Engineer: The target is the plasmid stabilization system protein from Candidatus Jettenia, possibly just one domain of it: MAWTIAFKKDVFKFLDKQDAKVQERIKESLRTLLACLNKGTMPQSEIDIKRLKGKRKGFMRMRIGKIRLLFKIETSLQKVTIYAINGFVAQSRINI

The starting design is an antibody Fv: VH: QVQLQQSGPELVKPGASVKISCKASGYTFTSYFISWVKQRPGEGPEWIGRINPADGDTSSTGKFKDKATLTADKSSNTAYIHLSSLTSEDSAVYFCAREWLFGVLKYWGQGTTLTVSS VL: DIQMTQSPASLSASVGEAVTITCRLSENVIQDLAWYQQKQGKSPQLLVYRASNLAEGVPSRFSGSGSGTQFSLKINSLQPEDFGTYYCQHDFRTPFTFGGGTKLEIK

Predicted complex (target, then binder):
């Protein structure tokens, strides 16, 4: 049984153009998140994650240095979807 | 156009050392990891390690830790693998490859054949 | 290190047939698996990344599937240019191990 990660199209293109260190830090953080989800837990001290409220209810934000990821966890589908990086890409495609 | 051009074939004796080069063009050299891959005749590829050309940071398969040293020269946009204390087990084709999204090896050099014989 | 078991080691098929190659891993790598094609005397070429995404320029007859510890590469309607050796590789964490390969011969 395995969790999956999906990226919205514009997020994927943006991520693809980041330099090696940025991509590696994002990859490590997502890998940590999925390792915890596979155990049925949430990362508490390993990565900086926050639930969002109000109009963004159901979304979560992960902070990796200066990078912010907006994502959603769909437990019934065992799927994490990345909606935005640093807000700019999200604002062009997804209101935040 | 991303291009990785490797140095020519090497024929060396056991116990010697060799340095294989990988000259990059068509992209910002310091923005992407370079991986090195070994492939012996009739066998699958074997990942040796990677280098970040921006700061020289490396990681490698433990098997190669004392065998291979990875370096990069930013002024010439060239990555290098140095192989020491050569034996017949080191006879192989060596590839450099530029990493793409999350470590995927999208752009490959043409390979360098190393032959270690007495 | 994550161990990779690729099967079959070799296979022979006719033009127009479909084939499936599998890759099993000793650990869950989520979707961090790529497929490569290698022609004799050439460097490997990327076919599929993140389990199911076709690299640019790869014909739609290729498809990747799977997640976790088991992945497949399918080639529909084989063409003469598809012969060669196919490798899986994970990029979950270093070292980025390869499978042992599948040699595909076209009848």
């Amino acid at each position: 049984m395995a969790w999956t990660i999906a990226f919205k199209k514009d997020v994927f293109k943006f991520l693809d153009k980041q330099d090696a260190k940025v991509q590696e830090r994002i990859k490590e953080s997502l890998r940590t998140l999925l390792a915890c989800l596979n155990k049925g837990t949430m990362p508490q001290s390993e990565i900086d994650i926050k639930r969002l409220k109000g109009k963004r209810k159901g979304f979560m934000r992960m902070r990796i240095g200066k990078i912010r990821l907006l994502f959603k966890i769909e437990t019934s589908l065992q799927k994490v979807t990345i909606y935005a990086i640093n807000g700019f890409v999200a604002q062009s495609r997804i209101n935040i | 156009q991303v291009q990785l051009q490797q140095s020519g074939p090497e024929l060396v004796k056991p116990g010697a050392s060799v340095k294989i080069s990988c000259k990059a063009s068509g992209y910002t050299f310091t923005s992407y990891f370079i991986s090195w891959v070994k492939q012996r005749p009739g066998e699958g590829p074997e990942w040796i390690g990677r280098i970040n050309p921006a700061d020289g940071d490396t990681s490698s398969t433990g098997k190669f830790k004392d065998k291979a040293t990875l370096t990069a020269d930013k002024s010439s946009n060239t990555a290098y693998i140095h192989l020491s204390s050569l034996t017949s087990e080191d006879s192989a084709v060596y590839f450099c490859a530029r990493e793409w999204l999350f470590g995927v090896l999208k752009y490959w050099g043409q390979g360098t054949t190393l032959t270690v014989s007495s | 290190d994550i161990q990779m078991t690729q099967s079959p080691a070799s296979l022979s098929a006719s033009v127009g047939e479909a084939v499936t190659i599998t890759c099993r891993l000793s650990e869950n790598v989520i979707q961090d698996l790529a497929w490569y094609q290698q022609k004799q005397g050439k460097s490997p070429q990327l076919l599929v990344y993140r389990a199911s995404n076709l690299a640019e320029g790869v014909p739609s007859r290729f498809s990747g599937s799977g997640s976790g510890t088991q992945f497949s590469l399918k080639i529909n309607s084989l063409q003469p240019e598809d012969f060669g050796t196919y490798y899986c590789q994970h990029d979950f964490r270093t070292p980025f191990t390869f499978g042992g390969g599948t040699k595909l011969e076209i009848k």

How does it sit?

Analyst: Every structure and binding effect here is computed, not measured. Numbering runs sequentially along each chain.

The heavy-chain CDR-H3 lies against a helical surface, with Trp100 on target Asp16, Leu101 on Phe12 and Leu15, and Phe102 on Leu15, Gln23 and Lys27. Heavy-chain Arg50 and Asp55 form salt bridges with target Glu24 and Lys21. The light chain reaches the target's strand at Thr4, Ile5 and Phe7, and helical residues including Arg31 and Leu34. This design is our first reference.

Engineer: Is the heavy-chain R50N mutant worth synthesizing if my goal is tighter binding?

Analyst: No, it is predicted to bind far worse. Arg50, in CDR-H2, pairs with target Glu24. Asparagine is shorter and neutral, so losing that salt bridge is the likely cause, though the mutant's pose is too uncertain to inspect.

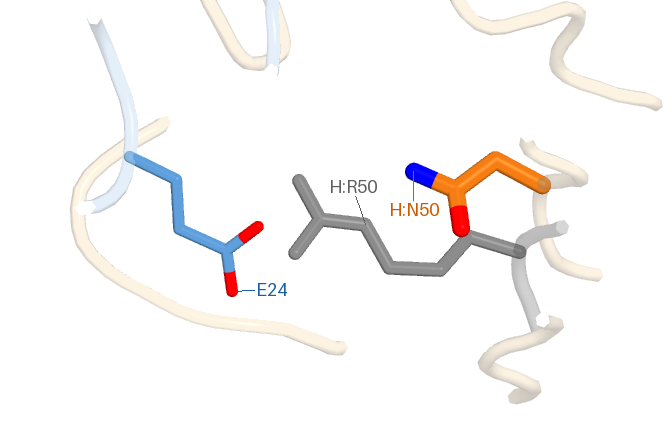
Heavy-chain R50N beside target Glu24, with the old side chain gray, the new one orange and the target's residues blue. Here and below, any dashes link polar atoms that lie close in one sampled model; the text follows the consensus of the predictions, so the two can differ.

Engineer: After heavy-chain S31H and light-chain Q31K together, does the binder bind more or less avidly?

Analyst: Less avidly, the prediction says. Heavy-chain Ser31 rests on target Asp19 and makes a backbone hydrogen bond with Ala20. Light-chain Gln31 touches target Thr4 and bonds to the Ile5 backbone. Histidine adds bulk and lysine adds charge, but no reliable placement emerges, and I can't separate their effects.

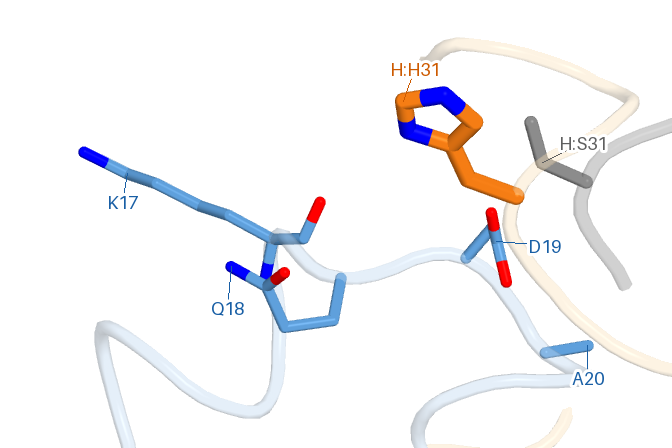
Heavy-chain S31H near target Gln18, Asp19 and Ala20.

Engineer: Tell me whether heavy-chain L101V leaves binding better or worse than the reference.

Analyst: Better, as modelled. Valine keeps leucine's contacts with target Phe12 and Leu15 and adds Asp16. A shorter, branched side chain may let CDR-H3 settle more snugly while still covering that hydrophobic patch. This mutant becomes the reference.

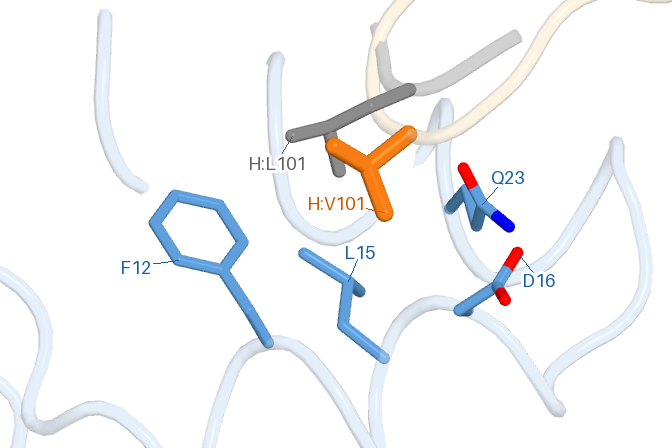
Heavy-chain L101V with target Phe12, Leu15 and Asp16.

Engineer: Would heavy-chain V101N be worth making for tighter binding?

Analyst: No, expect it to bind far worse. The complex can no longer be placed with confidence. Asparagine is close to valine in size, but target Phe12 and Leu15 offer its amide no hydrogen-bond partners on their side chains, so polarity is probably the trouble.

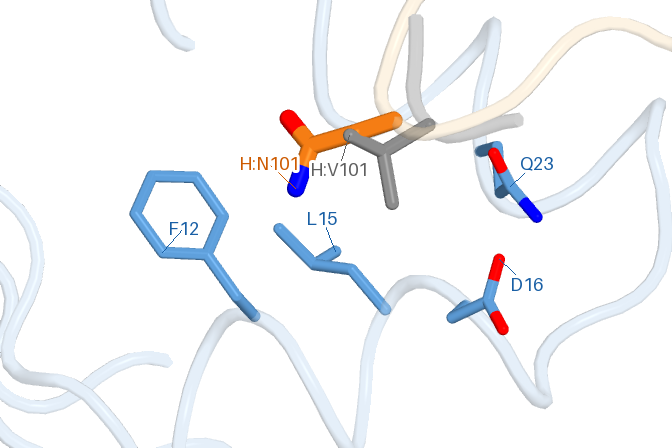
Heavy-chain V101N facing target Phe12, Leu15 and Asp16.

Engineer: Is binding more or less avid after heavy-chain W100S?

Analyst: Less avid, by prediction. Tryptophan lies against target Asp16, whereas serine only grazes Asp16 and Gln23. Heavy-chain Phe102 also loses its packing against Gln23, suggesting that the large ring both covers target surface and supports the loop.

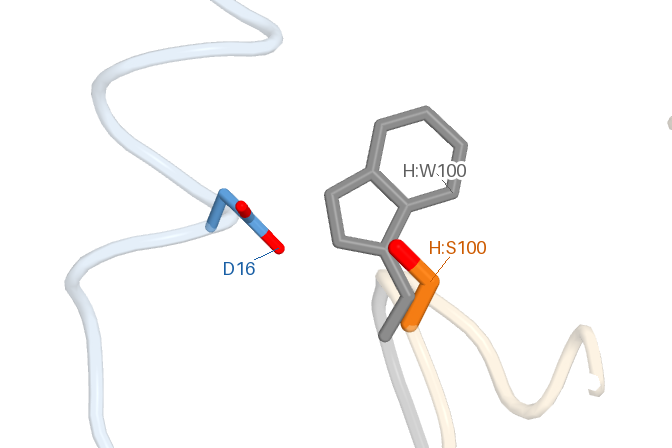
Heavy-chain W100S next to target Asp16.

Engineer: Do light-chain F92Y and F96N together leave it better or worse?

Analyst: Neither; computed binding looks about equal. In CDR-L3, Tyr92 keeps phenylalanine's packing and backbone hydrogen bond with target Arg31. Asn96 gives up a marginal contact with target Lys27, while light-chain Asp91 gains a salt bridge to that lysine. Little is lost overall, but the reference stays.

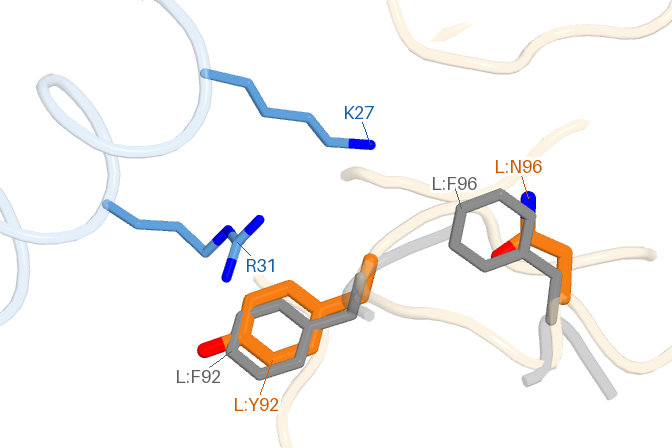
Light-chain F92Y and F96N with target Lys27 and Arg31.

Engineer: If I want tighter binding, should I synthesize heavy-chain Y32K?

Analyst: Yes, likely worth it: predicted binding is far better. Tyr32, in CDR-H1, hydrogen-bonds to the backbone of target Asp16. Lysine keeps that bond, adds one to the Gln18 backbone and packs against Asp16. Heavy-chain Trp100 also gains a backbone bond to target Gln23.

The target's helix gives way to a loop here, and a flexible, positive side chain plausibly suits the exposed carbonyls and nearby acidic residues. Lys32 joins Val101 in the reference.

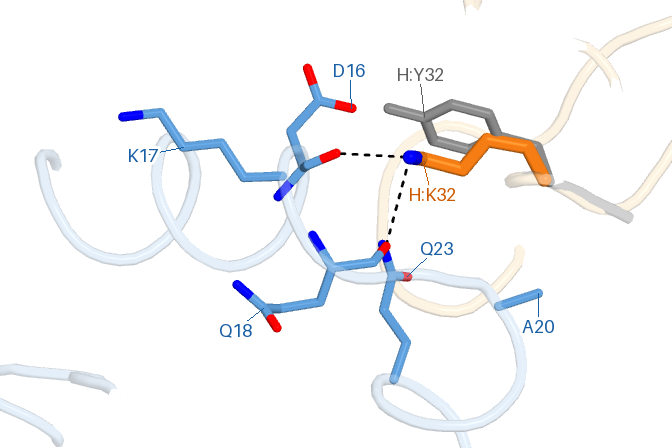
Heavy-chain Y32K with target Asp16, Lys17 and Gln18.

Engineer: With light-chain Q31K and F92Q, does it bind more or less avidly?

Analyst: Apparently neither; modelled binding is about unchanged. Lys31 loses glutamine's hydrogen bond to target Ile5 and only brushes the strand. Gln92 loses the ring's packing on target Arg31, but its backbone bonds to both Lys27 and Arg31. The effects may offset each other, or both may be small. Neither edit is kept.

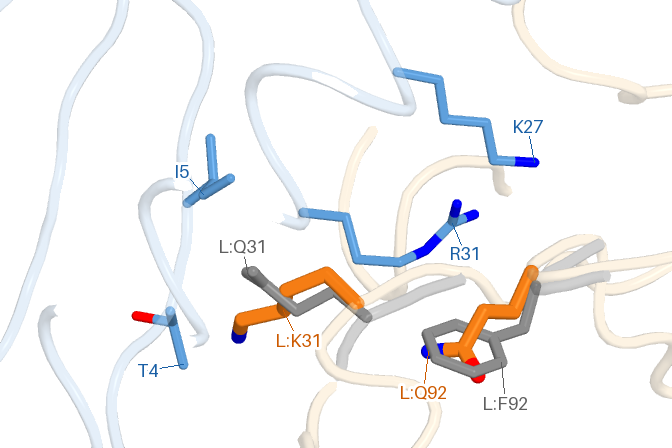
Light-chain F92Q and Q31K with target Thr4, Ile5, Lys27 and Arg31.

Engineer: Tell me how heavy-chain R50H plus F102Y compares with the reference.

Analyst: Far worse in the prediction, with no dependable pose. Histidine is shorter than arginine and mostly neutral, a poor substitute opposite target Glu24. Phe102 nestles among target Phe7, Leu15, Gln23, Ile26 and Lys27, where an added hydroxyl could be hard to accommodate. Replacing Arg50 alone is already very costly, so I can't tell what the tyrosine does.

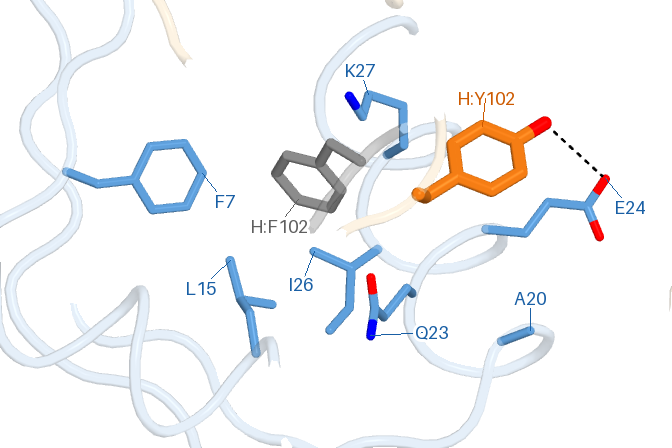
Heavy-chain F102Y among target Phe7, Leu15, Gln23, Ile26 and Lys27.

Engineer: Is heavy-chain N52Y worth synthesizing?

Analyst: Probably not; predicted binding looks unchanged. Asn52, in CDR-H2, hardly reaches target Lys21, while tyrosine packs on Lys21 and Asp19 and hydrogen-bonds to Asp19. Heavy-chain Asp57 and light-chain Asp32 gain salt bridges to target Lys21 and Lys27 respectively, and heavy-chain Trp100 loses its bond to Gln23. The contacts don't explain why so many additions bring no benefit. The reference stays.

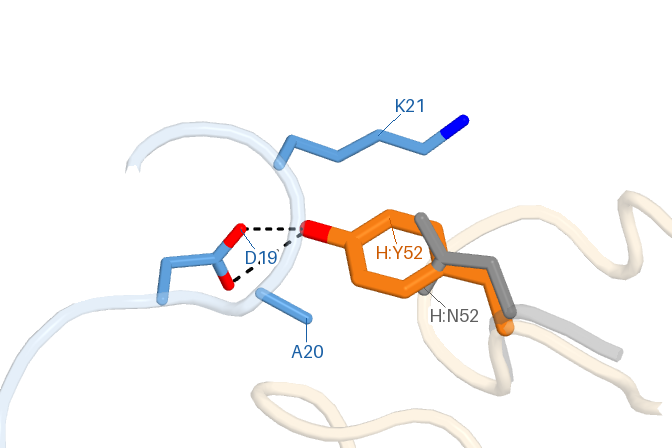
Heavy-chain N52Y with target Asp19, Ala20 and Lys21.

Engineer: After heavy-chain V101E, is binding more or less avid?

Analyst: Far less avid, by prediction, and the pose becomes uncertain. Valine sits against target Leu15 and Asp16. Glutamate would put a negative charge on a hydrophobic patch, beside another negative charge. As with asparagine, the site seems to reject a polar group.

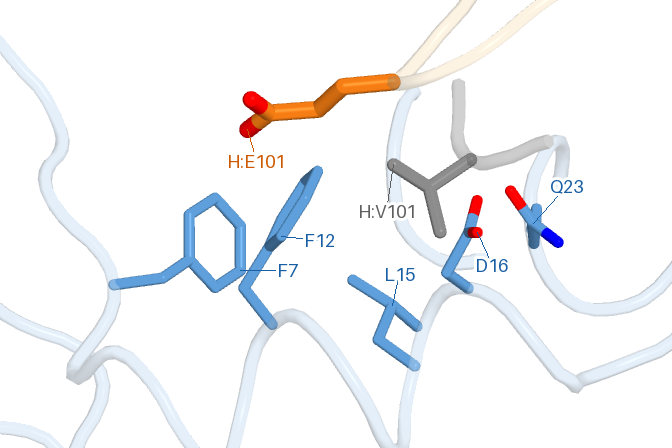
Heavy-chain V101E near target Phe12, Leu15 and Asp16.

Engineer: Does heavy-chain R98H leave binding better or worse?

Analyst: Worse, as computed. Arg98, at the base of CDR-H3, forms a salt bridge with target Asp16, and histidine makes no lasting contact. Heavy-chain Trp100 picks up a hydrogen bond to Asp16 but loses the one to Gln23, and heavy-chain Lys32 loses its bond to Gln18. Arginine's reach and charge appear to hold this area together.

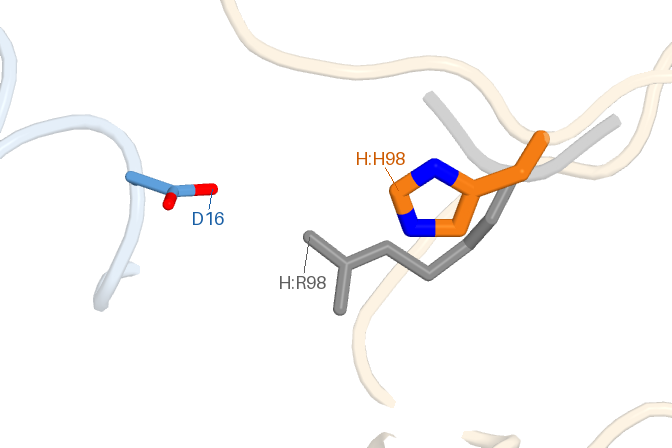
Heavy-chain R98H beside target Asp16.

Engineer: Is light-chain R93P worth making for a tighter binder?

Analyst: No, it is expected to bind worse. Arg93 only skims target Arg31, and proline has no steady contact. Yet neighboring light-chain Phe92 loses its backbone bond to Arg31, so proline's rigid ring may reshape CDR-L3. New contacts with target Lys27, from light-chain Asp32 and Phe92, don't appear to compensate.

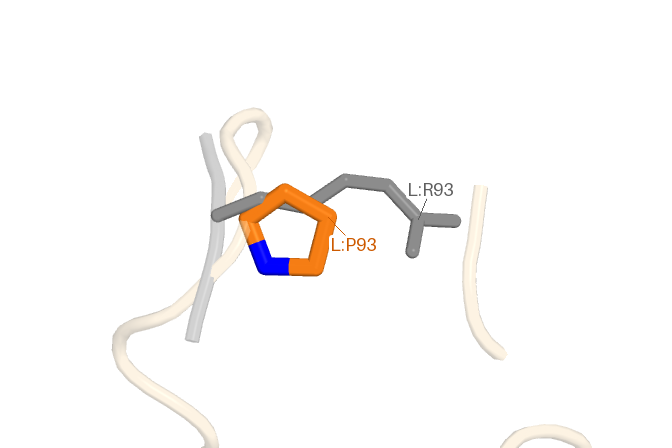
Light-chain R93P, with no target residue close enough to be drawn.

Engineer: Does heavy-chain W100Y make it bind more or less avidly?

Analyst: Apparently neither; the prediction is about level. Tyrosine keeps the packing on target Asp16 but loses the Phe12 contact and the backbone bond to Gln23, while light-chain Asn53 now meets Phe12. Given serine's result, I infer that an aromatic ring's bulk matters more than tryptophan specifically. Trp100 stays in the reference.

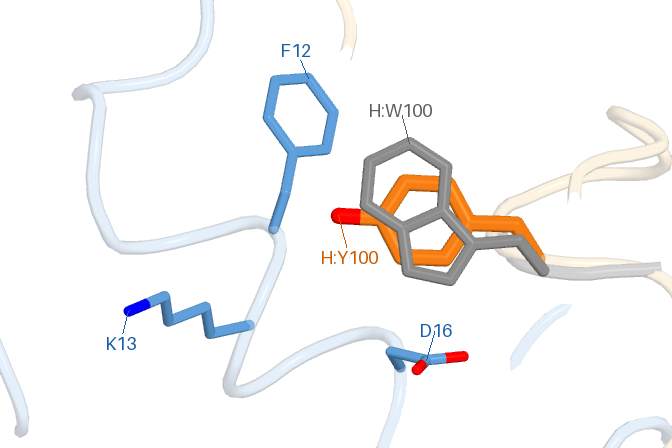
Heavy-chain W100Y with target Phe12, Lys13 and Asp16.

Engineer: Tell me whether heavy-chain N52Y with light-chain Y49F does better or worse than the reference.

Analyst: Better, in the model. Tyr52 again engages target Asp19 and Lys21, and light-chain Phe49, a framework residue, packs on target Phe12 as tyrosine does. Heavy-chain Asp57 replaces Asp55 as Lys21's partner, and light-chain Asp32 pairs with Lys27. Heavy-chain Trp100 loses its bond to target Gln23, and light-chain Ile30 leaves Leu34.

Since N52Y alone looks neutral, Y49F seems to contribute, perhaps by removing a hydroxyl beside a hydrophobic ring. It may need Tyr52 to do so. Both edits enter the reference.

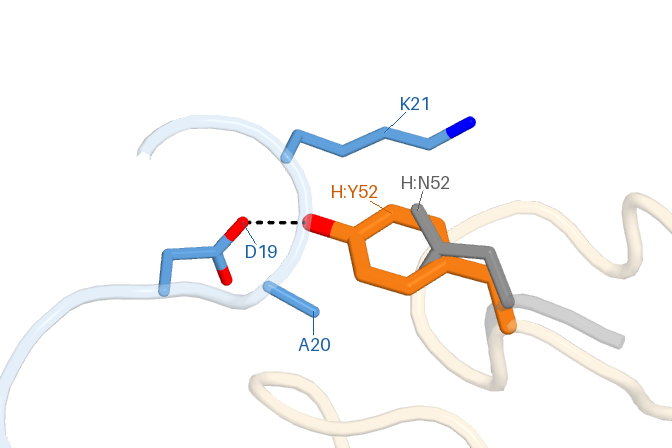
Heavy-chain N52Y alongside target Asp19, Ala20 and Lys21.

Engineer: Should I synthesize heavy-chain V101G for tighter binding?

Analyst: No, predicted binding is worse. Valine packs against target Phe12, Leu15 and Asp16, while glycine makes only faint contact with Phe12, Leu15 and Gln23. Heavy-chain Phe102 loses its backbone bond to Gln23, and light-chain Asp32 and Asp91 lose their salt bridges to Lys27. Heavy-chain Tyr52 gains target Ala20 and light-chain Ile30 regains Leu34, but an unfilled patch and a floppier loop probably outweigh that.

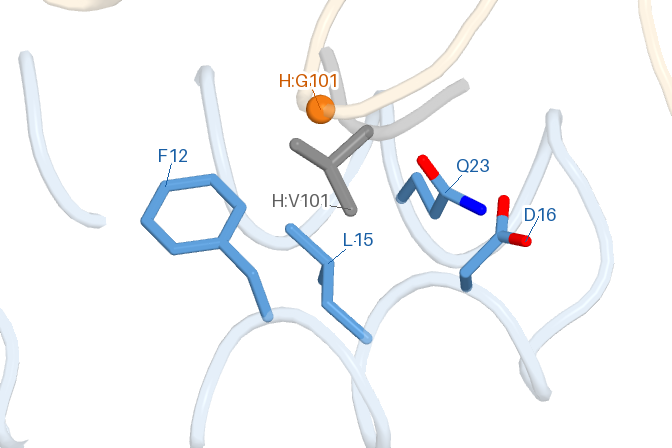
Heavy-chain V101G with target Phe12, Leu15, Asp16 and Gln23.

Engineer: Which design comes out best overall?

Analyst: The one carrying heavy-chain Y32K, N52Y and L101V with light-chain Y49F. It is predicted to bind far better than the start, with a confidently modelled interface. Its sequence is: VH: QVQLQQSGPELVKPGASVKISCKASGYTFTSKFISWVKQRPGEGPEWIGRIYPADGDTSSTGKFKDKATLTADKSSNTAYIHLSSLTSEDSAVYFCAREWVFGVLKYWGQGTTLTVSS VL: DIQMTQSPASLSASVGEAVTITCRLSENVIQDLAWYQQKQGKSPQLLVFRASNLAEGVPSRFSGSGSGTQFSLKINSLQPEDFGTYYCQHDFRTPFTFGGGTKLEIK

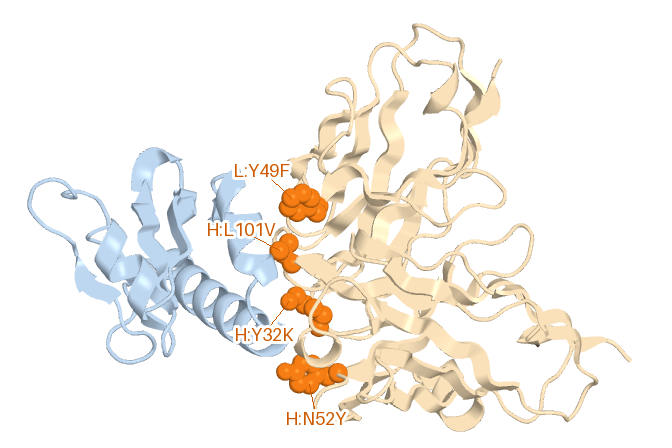
The whole final complex, with the target pale blue, the binder pale orange and the side chains that differ from the start as orange spheres.

Engineer: So what does this target want from a binder?

Analyst: The predictions favor hydrophobic cover for target Phe7, Phe12 and Leu15. That means a compact nonpolar side chain at heavy-chain 101, with valine the best tried, and an aromatic at heavy-chain 100. Heavy-chain Phe102 makes broad contacts, though its role is never tested alone.

Around that core, they favor long, positive side chains: heavy-chain Arg50 for target Glu24, Arg98 for Asp16, and Lys32 for the backbone at Asp16 and Gln18. Binder aspartates face target Lys21 and Lys27, and heavy-chain Tyr52 is favored in combination with light-chain Phe49.

They argue against polar residues or glycine at heavy-chain 101, serine at heavy-chain 100, short neutral replacements for those two arginines, and proline at light-chain 93.